# Mutations in a nanobody directed at the nitrogenase molybdenum-iron protein β subunit

A tryptophan on a β-strand, with acidic residues close by on either side, was the most distinctive residue of this site on the β subunit of the nitrogenase molybdenum-iron protein from *Lacrimispora*.

Target sequence, possibly a single domain of the protein: MKNQKRKRVGARRKKEYSRREGLHRLLDLVLDINGINRRDHEITGNLPTAFFDFSGHTAAAHMRVYTSGWGSGQDHEWCCDVWEDGDINEAIKQLEKLKFDLRSGANEPT

Starting nanobody (VHH) sequence: QVQLVESGGGLVQAEGSLRLSCLVSGDTIRYYEMGWYRQAPGKQREFVARISNRGSTEYADSVRGRFTISKDNSKKTLYLQMGSLQPEDTAVYYCRLSRIPSYWGQGTQVTVSS

All complexes were modelled, and all binding outcomes were predicted from them rather than measured. Numbering is sequential along each chain and follows no antibody scheme.

In the starting model, binder CDR3 lay against target Trp78 and its neighbour Glu77, CDR2 met target Asp75 and Asp81, and CDR1 reached target His76 and the helix bearing Glu90. Each round mutated the best design so far, called the working design, and was compared with it.

## 1. S52G+P101K

Per the model, binding fell sharply after S52G+P101K. Binder Ser52 had hydrogen-bonded to target Asp81, while binder Pro101 only grazed target Glu77 and Lys97. The variant could not be placed reliably. Losing the hydroxyl or loosening CDR3 could each have been responsible.

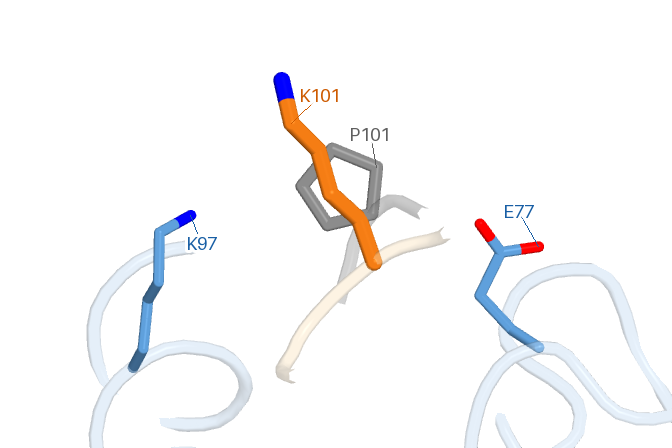
P101K laid onto the earlier pose, with the old side chain gray, the new one orange, and target Glu77 and Lys97 blue. Only one of the repeated predictions is pictured each time, with dashes for its possible hydrogen bonds; only those that persist from model to model count as bonds in the text.

## 2. R30K+N53D

With R30K+N53D, the binder was expected to bind much less tightly. Binder Arg30 had no stable contact, but Asn53 had rested against target Cys80 and Asp81 and hydrogen-bonded to Asp87 and the Asp81 backbone. No dependable pose emerged. Aspartate plausibly suffered by replacing a hydrogen-bond donor with a negative charge among acids, although its effect was not isolated.

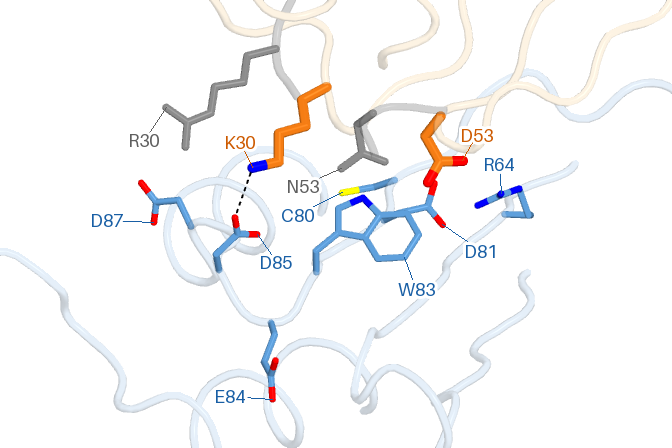
N53D and R30K, with target residues including Cys80, Asp81 and Asp87.

## 3. Y31D

With Y31D, the nanobody likely ranked far below the working design as a binder. Its Tyr31 had lain against Gly86 and Glu90 of the target helix, and the variant found no convincing placement. Aspartate probably left the surface over the glycine uncovered while repelling the glutamate.

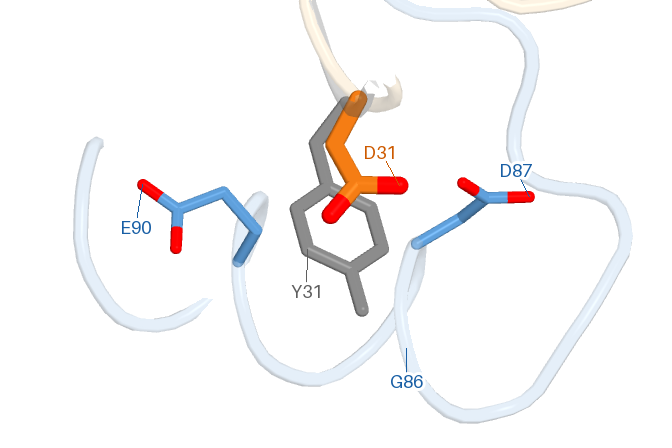
Y31D on the earlier pose, beside target Gly86, Asp87 and Glu90.

## 4. Y31M+N53K

With Y31M+N53K, the modelled association seemed to deteriorate severely. The binder gave up both its ring against target Gly86 and Glu90 and its amide bonded to target Asp81 and Asp87, and its position became uncertain. Lysine's complementary charge was evidently not enough to compensate.

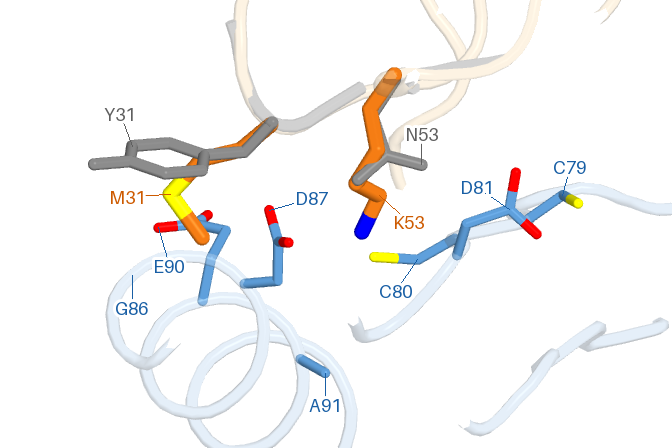
N53K and Y31M on the earlier pose, near target Asp81, Gly86, Asp87 and Glu90.

## 5. Y31H+I100L

For Y31H+I100L, the prediction was tighter binding. Binder His31 kept the contacts with target Gly86 and Glu90 and added a hydrogen bond to Asp87. Binder Leu100, like isoleucine, nestled against target Val65, Trp78, Gln94 and Leu98, but also reached Glu77, and its backbone bonded to Lys97 as well as Gln94.

Elsewhere, binder Tyr32 and Arg96 gained packing against target Gln94 and Glu77, respectively, while binder Asn53 lost touch with target Cys80. Leucine's different branching may have seated CDR3 better, but neither mutation could be credited alone. Both entered the working design.

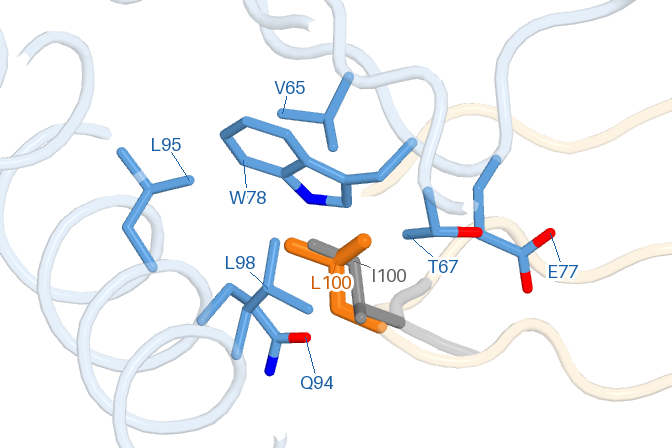
I100L among target Val65, Glu77, Trp78, Gln94 and Leu98.

## 6. R99H+S102K

Computed binding dropped steeply after R99H+S102K. Binder Arg99 had leaned on target Gln94, and binder Ser102 had made backbone-mediated hydrogen bonds with target Glu77. The variant lacked a trustworthy pose. Histidine may have been too short, or lysine too bulky for that close approach to the strand.

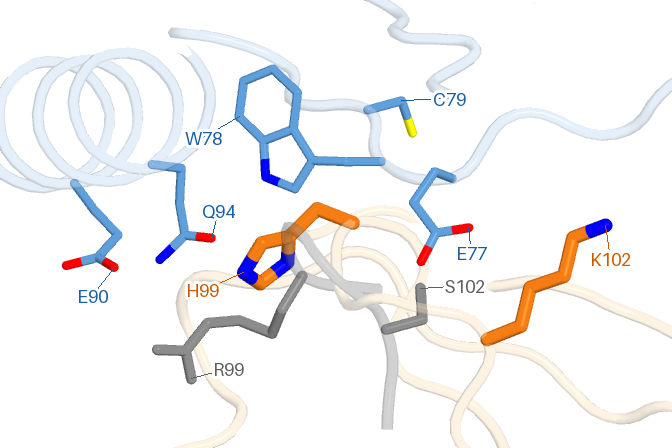
R99H and S102K on the earlier pose, near target Glu77, Trp78, Glu90 and Gln94.

## 7. H31F

With H31F, the binder was expected to hold the target far less tightly. Binder His31 had covered target Gly86 and Glu90 and bonded to Asp87, which phenylalanine's side chain cannot do. No reliable complex was obtained. Since tyrosine had also been accommodated, the position appeared to prefer a ring with a polar group.

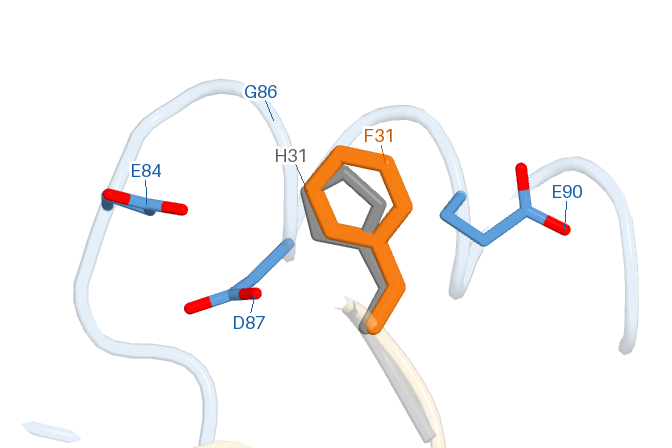
H31F on the earlier pose, beside target Glu84, Gly86, Asp87 and Glu90.

## 8. R50Y+S98P

The R50Y+S98P variant likely ranked well below the working design in predicted binding. Binder Arg50 had formed a salt bridge with target Asp75 and lain against His76, while binder Ser98 only brushed target Glu77 and Trp78. The new pose was unresolved. Tyrosine removed a charge pair and proline may have distorted CDR3, so either could have been the cause.

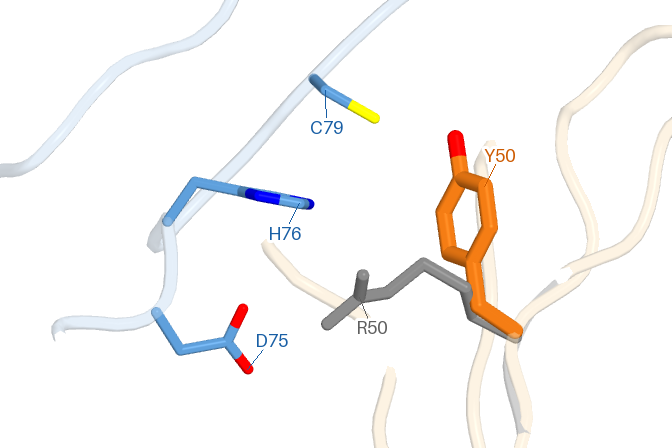
R50Y on the earlier pose, with target Asp75, His76 and Cys79.

## 9. Y32N

With Y32N, the predicted association seemed to improve. Binder Asn32 retained the hydrogen bond to target Glu90 but surrendered tyrosine's packing against Glu90 and Gln94. Meanwhile, binder Arg99 gained a salt bridge to target Glu90, and binder Ser98 a hydrogen bond to the backbone of target Glu77. The smaller side chain may have made room for CDR3 to settle. Y32N was carried forward.

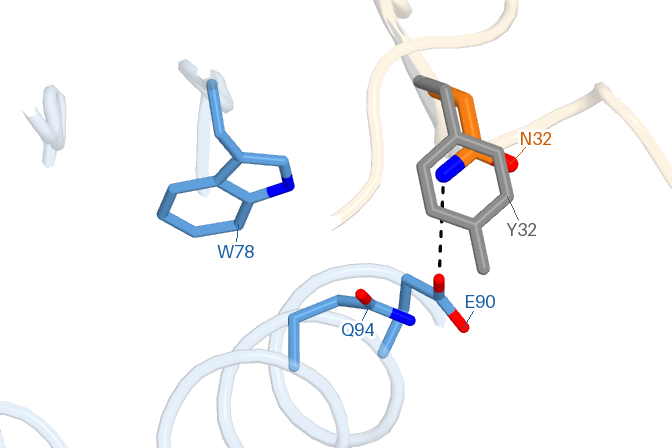
Y32N beside target Trp78, Glu90 and Gln94.

## 10. H31Y+S56R

For H31Y+S56R, the model indicated tighter binding. Restoring binder Tyr31 preserved packing against target Gly86 and Glu90 but forfeited histidine's contacts with Glu84 and Asp87. Binder Arg56 formed a salt bridge with target Asp81, where serine had made no lasting contact. Binder Asn53 also regained target Cys80, and binder Arg54 came against target Glu84. The new charge pair was a plausible, though not isolated, source of the gain. Both mutations were kept.

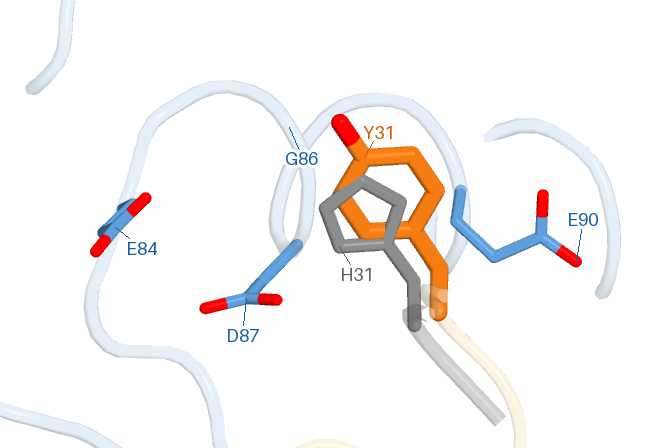
H31Y with target Glu84, Gly86, Asp87 and Glu90.

## 11. N53Y+S102N

Per the model, N53Y+S102N sent binding sharply downward. The nanobody adopted a different pose, in which its Tyr53 met target Asp53 and His62 instead of Cys80, Asp81 and Asp87. Binder Asn102 lost serine's hydrogen bonds to target Glu77 and merely skimmed Cys79. One or both larger side chains probably fitted the original arrangement poorly.

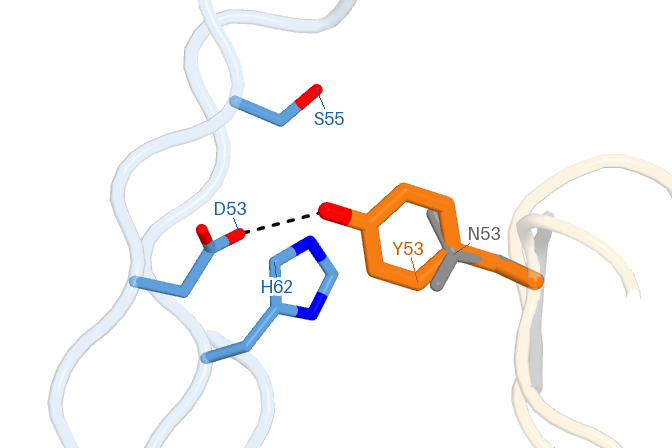
N53Y with the old binder laid onto the new pose, near target Asp53, Ser55 and His62.

## 12. D27R

With D27R, the binder was expected to bind less tightly. Binder residue 27 stayed peripheral, trading a glancing contact with target Lys93 for one with Glu90. However, binder Asn32 lost its hydrogen bond to target Glu90, and binder Arg96 its packing against target Glu77. The cost thus appeared indirect, and extra positive charge was no guarantee of improvement at this acidic site.

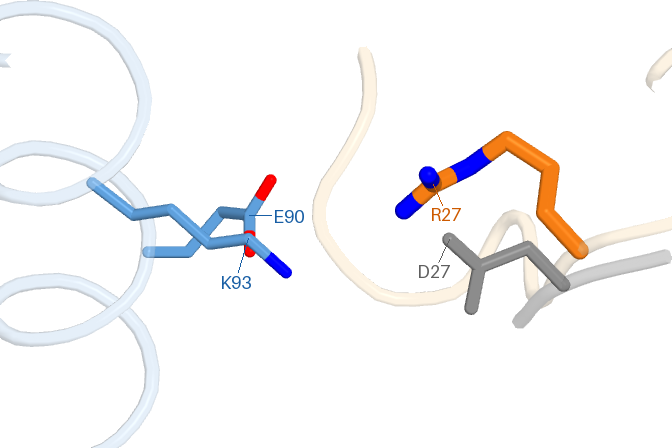
D27R near target Glu90 and Lys93.

## 13. N32Y+S102T

With N32Y+S102T, the nanobody likely ranked far beneath the working design as a binder. Its Tyr32 recovered packing against target Glu90 and Gln94, but its Arg99 lost the Glu90 salt bridge, mirroring round 9. Binder Thr102 kept only the bond to the backbone of target Glu77, and binder Arg96 lost packing and a backbone hydrogen bond there. Crowding at either mutated position could have contributed.

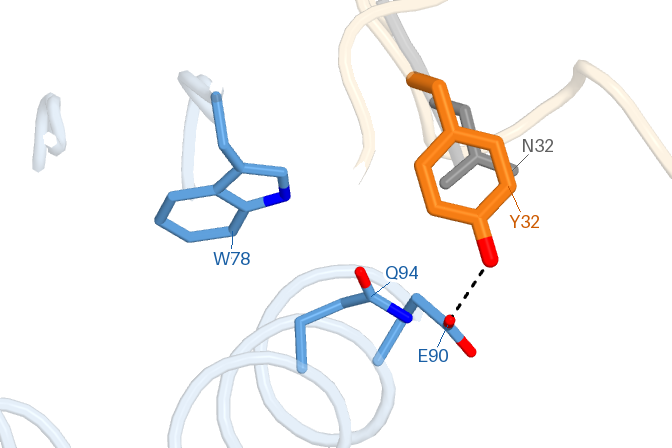
N32Y beside target Trp78, Glu90 and Gln94.

## 14. N53Y+R99S

With N53Y+R99S, the computed association seemed to weaken greatly, and no credible pose remained. The mutations removed the binder amide that bonded to target Asp81 and Asp87, together with the arginine that paired with target Glu90 and touched Gln94. The parallel with round 11 cast suspicion on N53Y without isolating it.

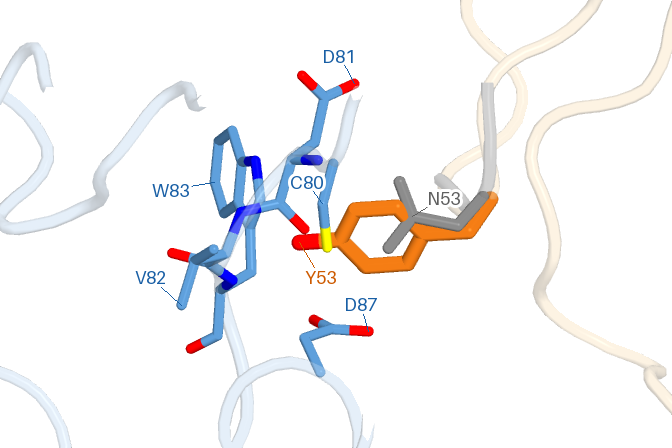
N53Y on the earlier pose, with target Cys80, Asp81, Trp83 and Asp87.

## 15. S98T

For S98T, predicted binding was about that of the working design. Binder Thr98 pressed against target Trp78, which serine had scarcely reached. In exchange, binder Arg96 and Ser102 lost some contact with target Glu77, and binder Arg99 approached the like-charged target Lys93. These effects may have cancelled, and Ser98 was retained.

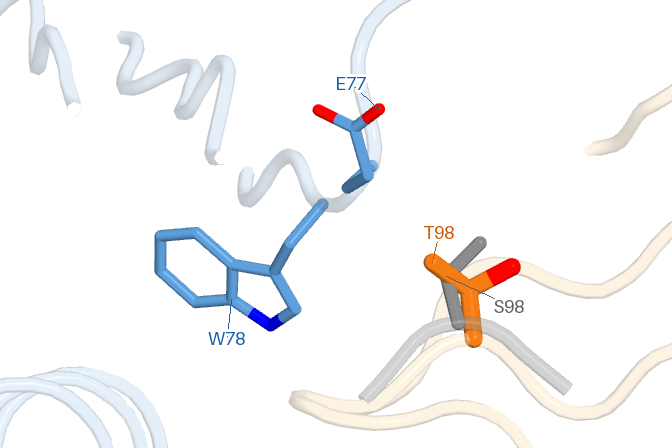
S98T next to target Glu77 and Trp78.

## 16. N32S+R99K

Modelled binding moved neither clearly up nor down after N32S+R99K. Binder Lys99 reproduced arginine's salt bridge to target Glu90 and its contact with Gln94, whereas binder Ser32 no longer bonded to Glu90. Binder Arg96 lost its bridge to target Asp75, and binder Leu100 its contact with target Val65. A small residue at 32 and a cation at 99 may have sufficed, though the contacts did not explain why the losses cost so little. Neither mutation was adopted.

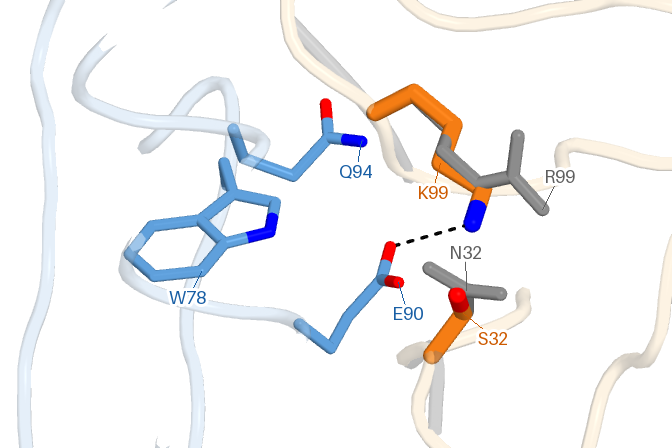
R99K and N32S with target Trp78, Glu90 and Gln94.

## 17. Y31H+N53E

With Y31H+N53E, much weaker binding was expected, and the binder could not be positioned with confidence. Its His31 had been accommodated against target Gly86 and Glu90 before. The likelier cause was therefore binder Glu53, which would put a carboxylate where asparagine had bonded to target Asp81 and Asp87.

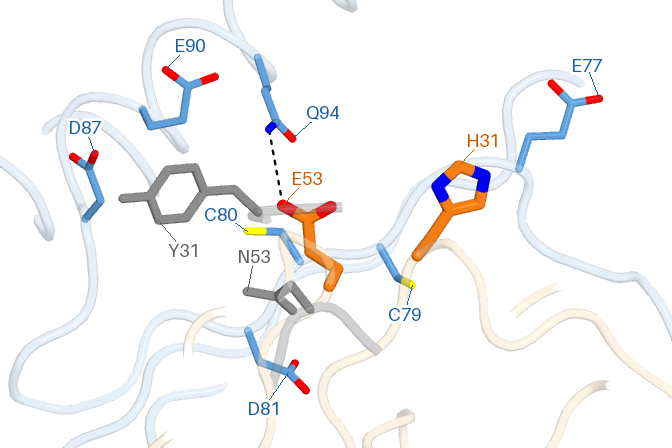
N53E and Y31H on the earlier pose, near target Cys80, Asp81, Asp87 and Glu90.

## 18. E33D+R99I

The E33D+R99I variant likely ranked far below the working design in predicted binding. Binder Glu33 had touched and hydrogen-bonded to target His76, and binder Arg99 had paired with target Glu90. The model offered no firm placement. Aspartate may have fallen short of the histidine, and isoleucine could not form the salt bridge.

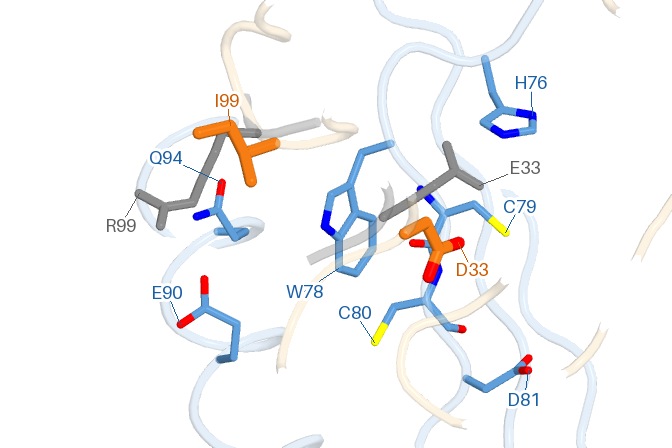
E33D and R99I on the earlier pose, near target His76, Trp78, Glu90 and Gln94.

## The final design and the target's preferences

The best design overall was the one from round 10. It differed from the start by Y32N+S56R+I100L, position 31 having returned to tyrosine, and was predicted to bind far better, with a confidently modelled interface.

Final sequence: QVQLVESGGGLVQAEGSLRLSCLVSGDTIRYNEMGWYRQAPGKQREFVARISNRGRTEYADSVRGRFTISKDNSKKTLYLQMGSLQPEDTAVYYCRLSRLPSYWGQGTQVTVSS

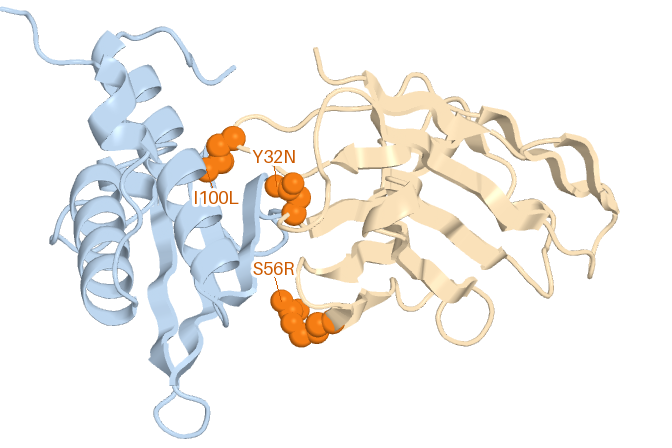
The whole final complex, with the target pale blue, the binder pale orange and the side chains that differ from the start as orange spheres.

The predictions favored an aliphatic anchor accompanied by well-placed cations and hydrogen-bonding groups. Binder Leu100 occupied the patch formed by target Val65, Trp78 and Leu98. Binder arginines met the target's acids: Arg50 paired with Asp75, Arg96 with Asp75 and Glu77, Arg56 with Asp81, Arg54 with Glu84 and Asp87, and Arg99 with Glu90, where lysine also appeared to serve.

Elsewhere on the binder, the predictions favored a polar ring at 31, a small polar residue at 32, and serine or threonine at 98. They also favored keeping Glu33, Ser52, Ser102 and particularly Asn53, although these were only ever changed alongside other residues. Binder Tyr37, which bonded to target Asp75, went untested, as did Arg54 and Arg96.

The predictions argued against aspartate or phenylalanine at binder position 31, tyrosine's bulk at 32 and arginine at the peripheral position 27. With the uncertainty of paired mutations, they also disfavored charged or bulky residues at 53, larger side chains at 102, and loss of the positive charge at 50 or 99.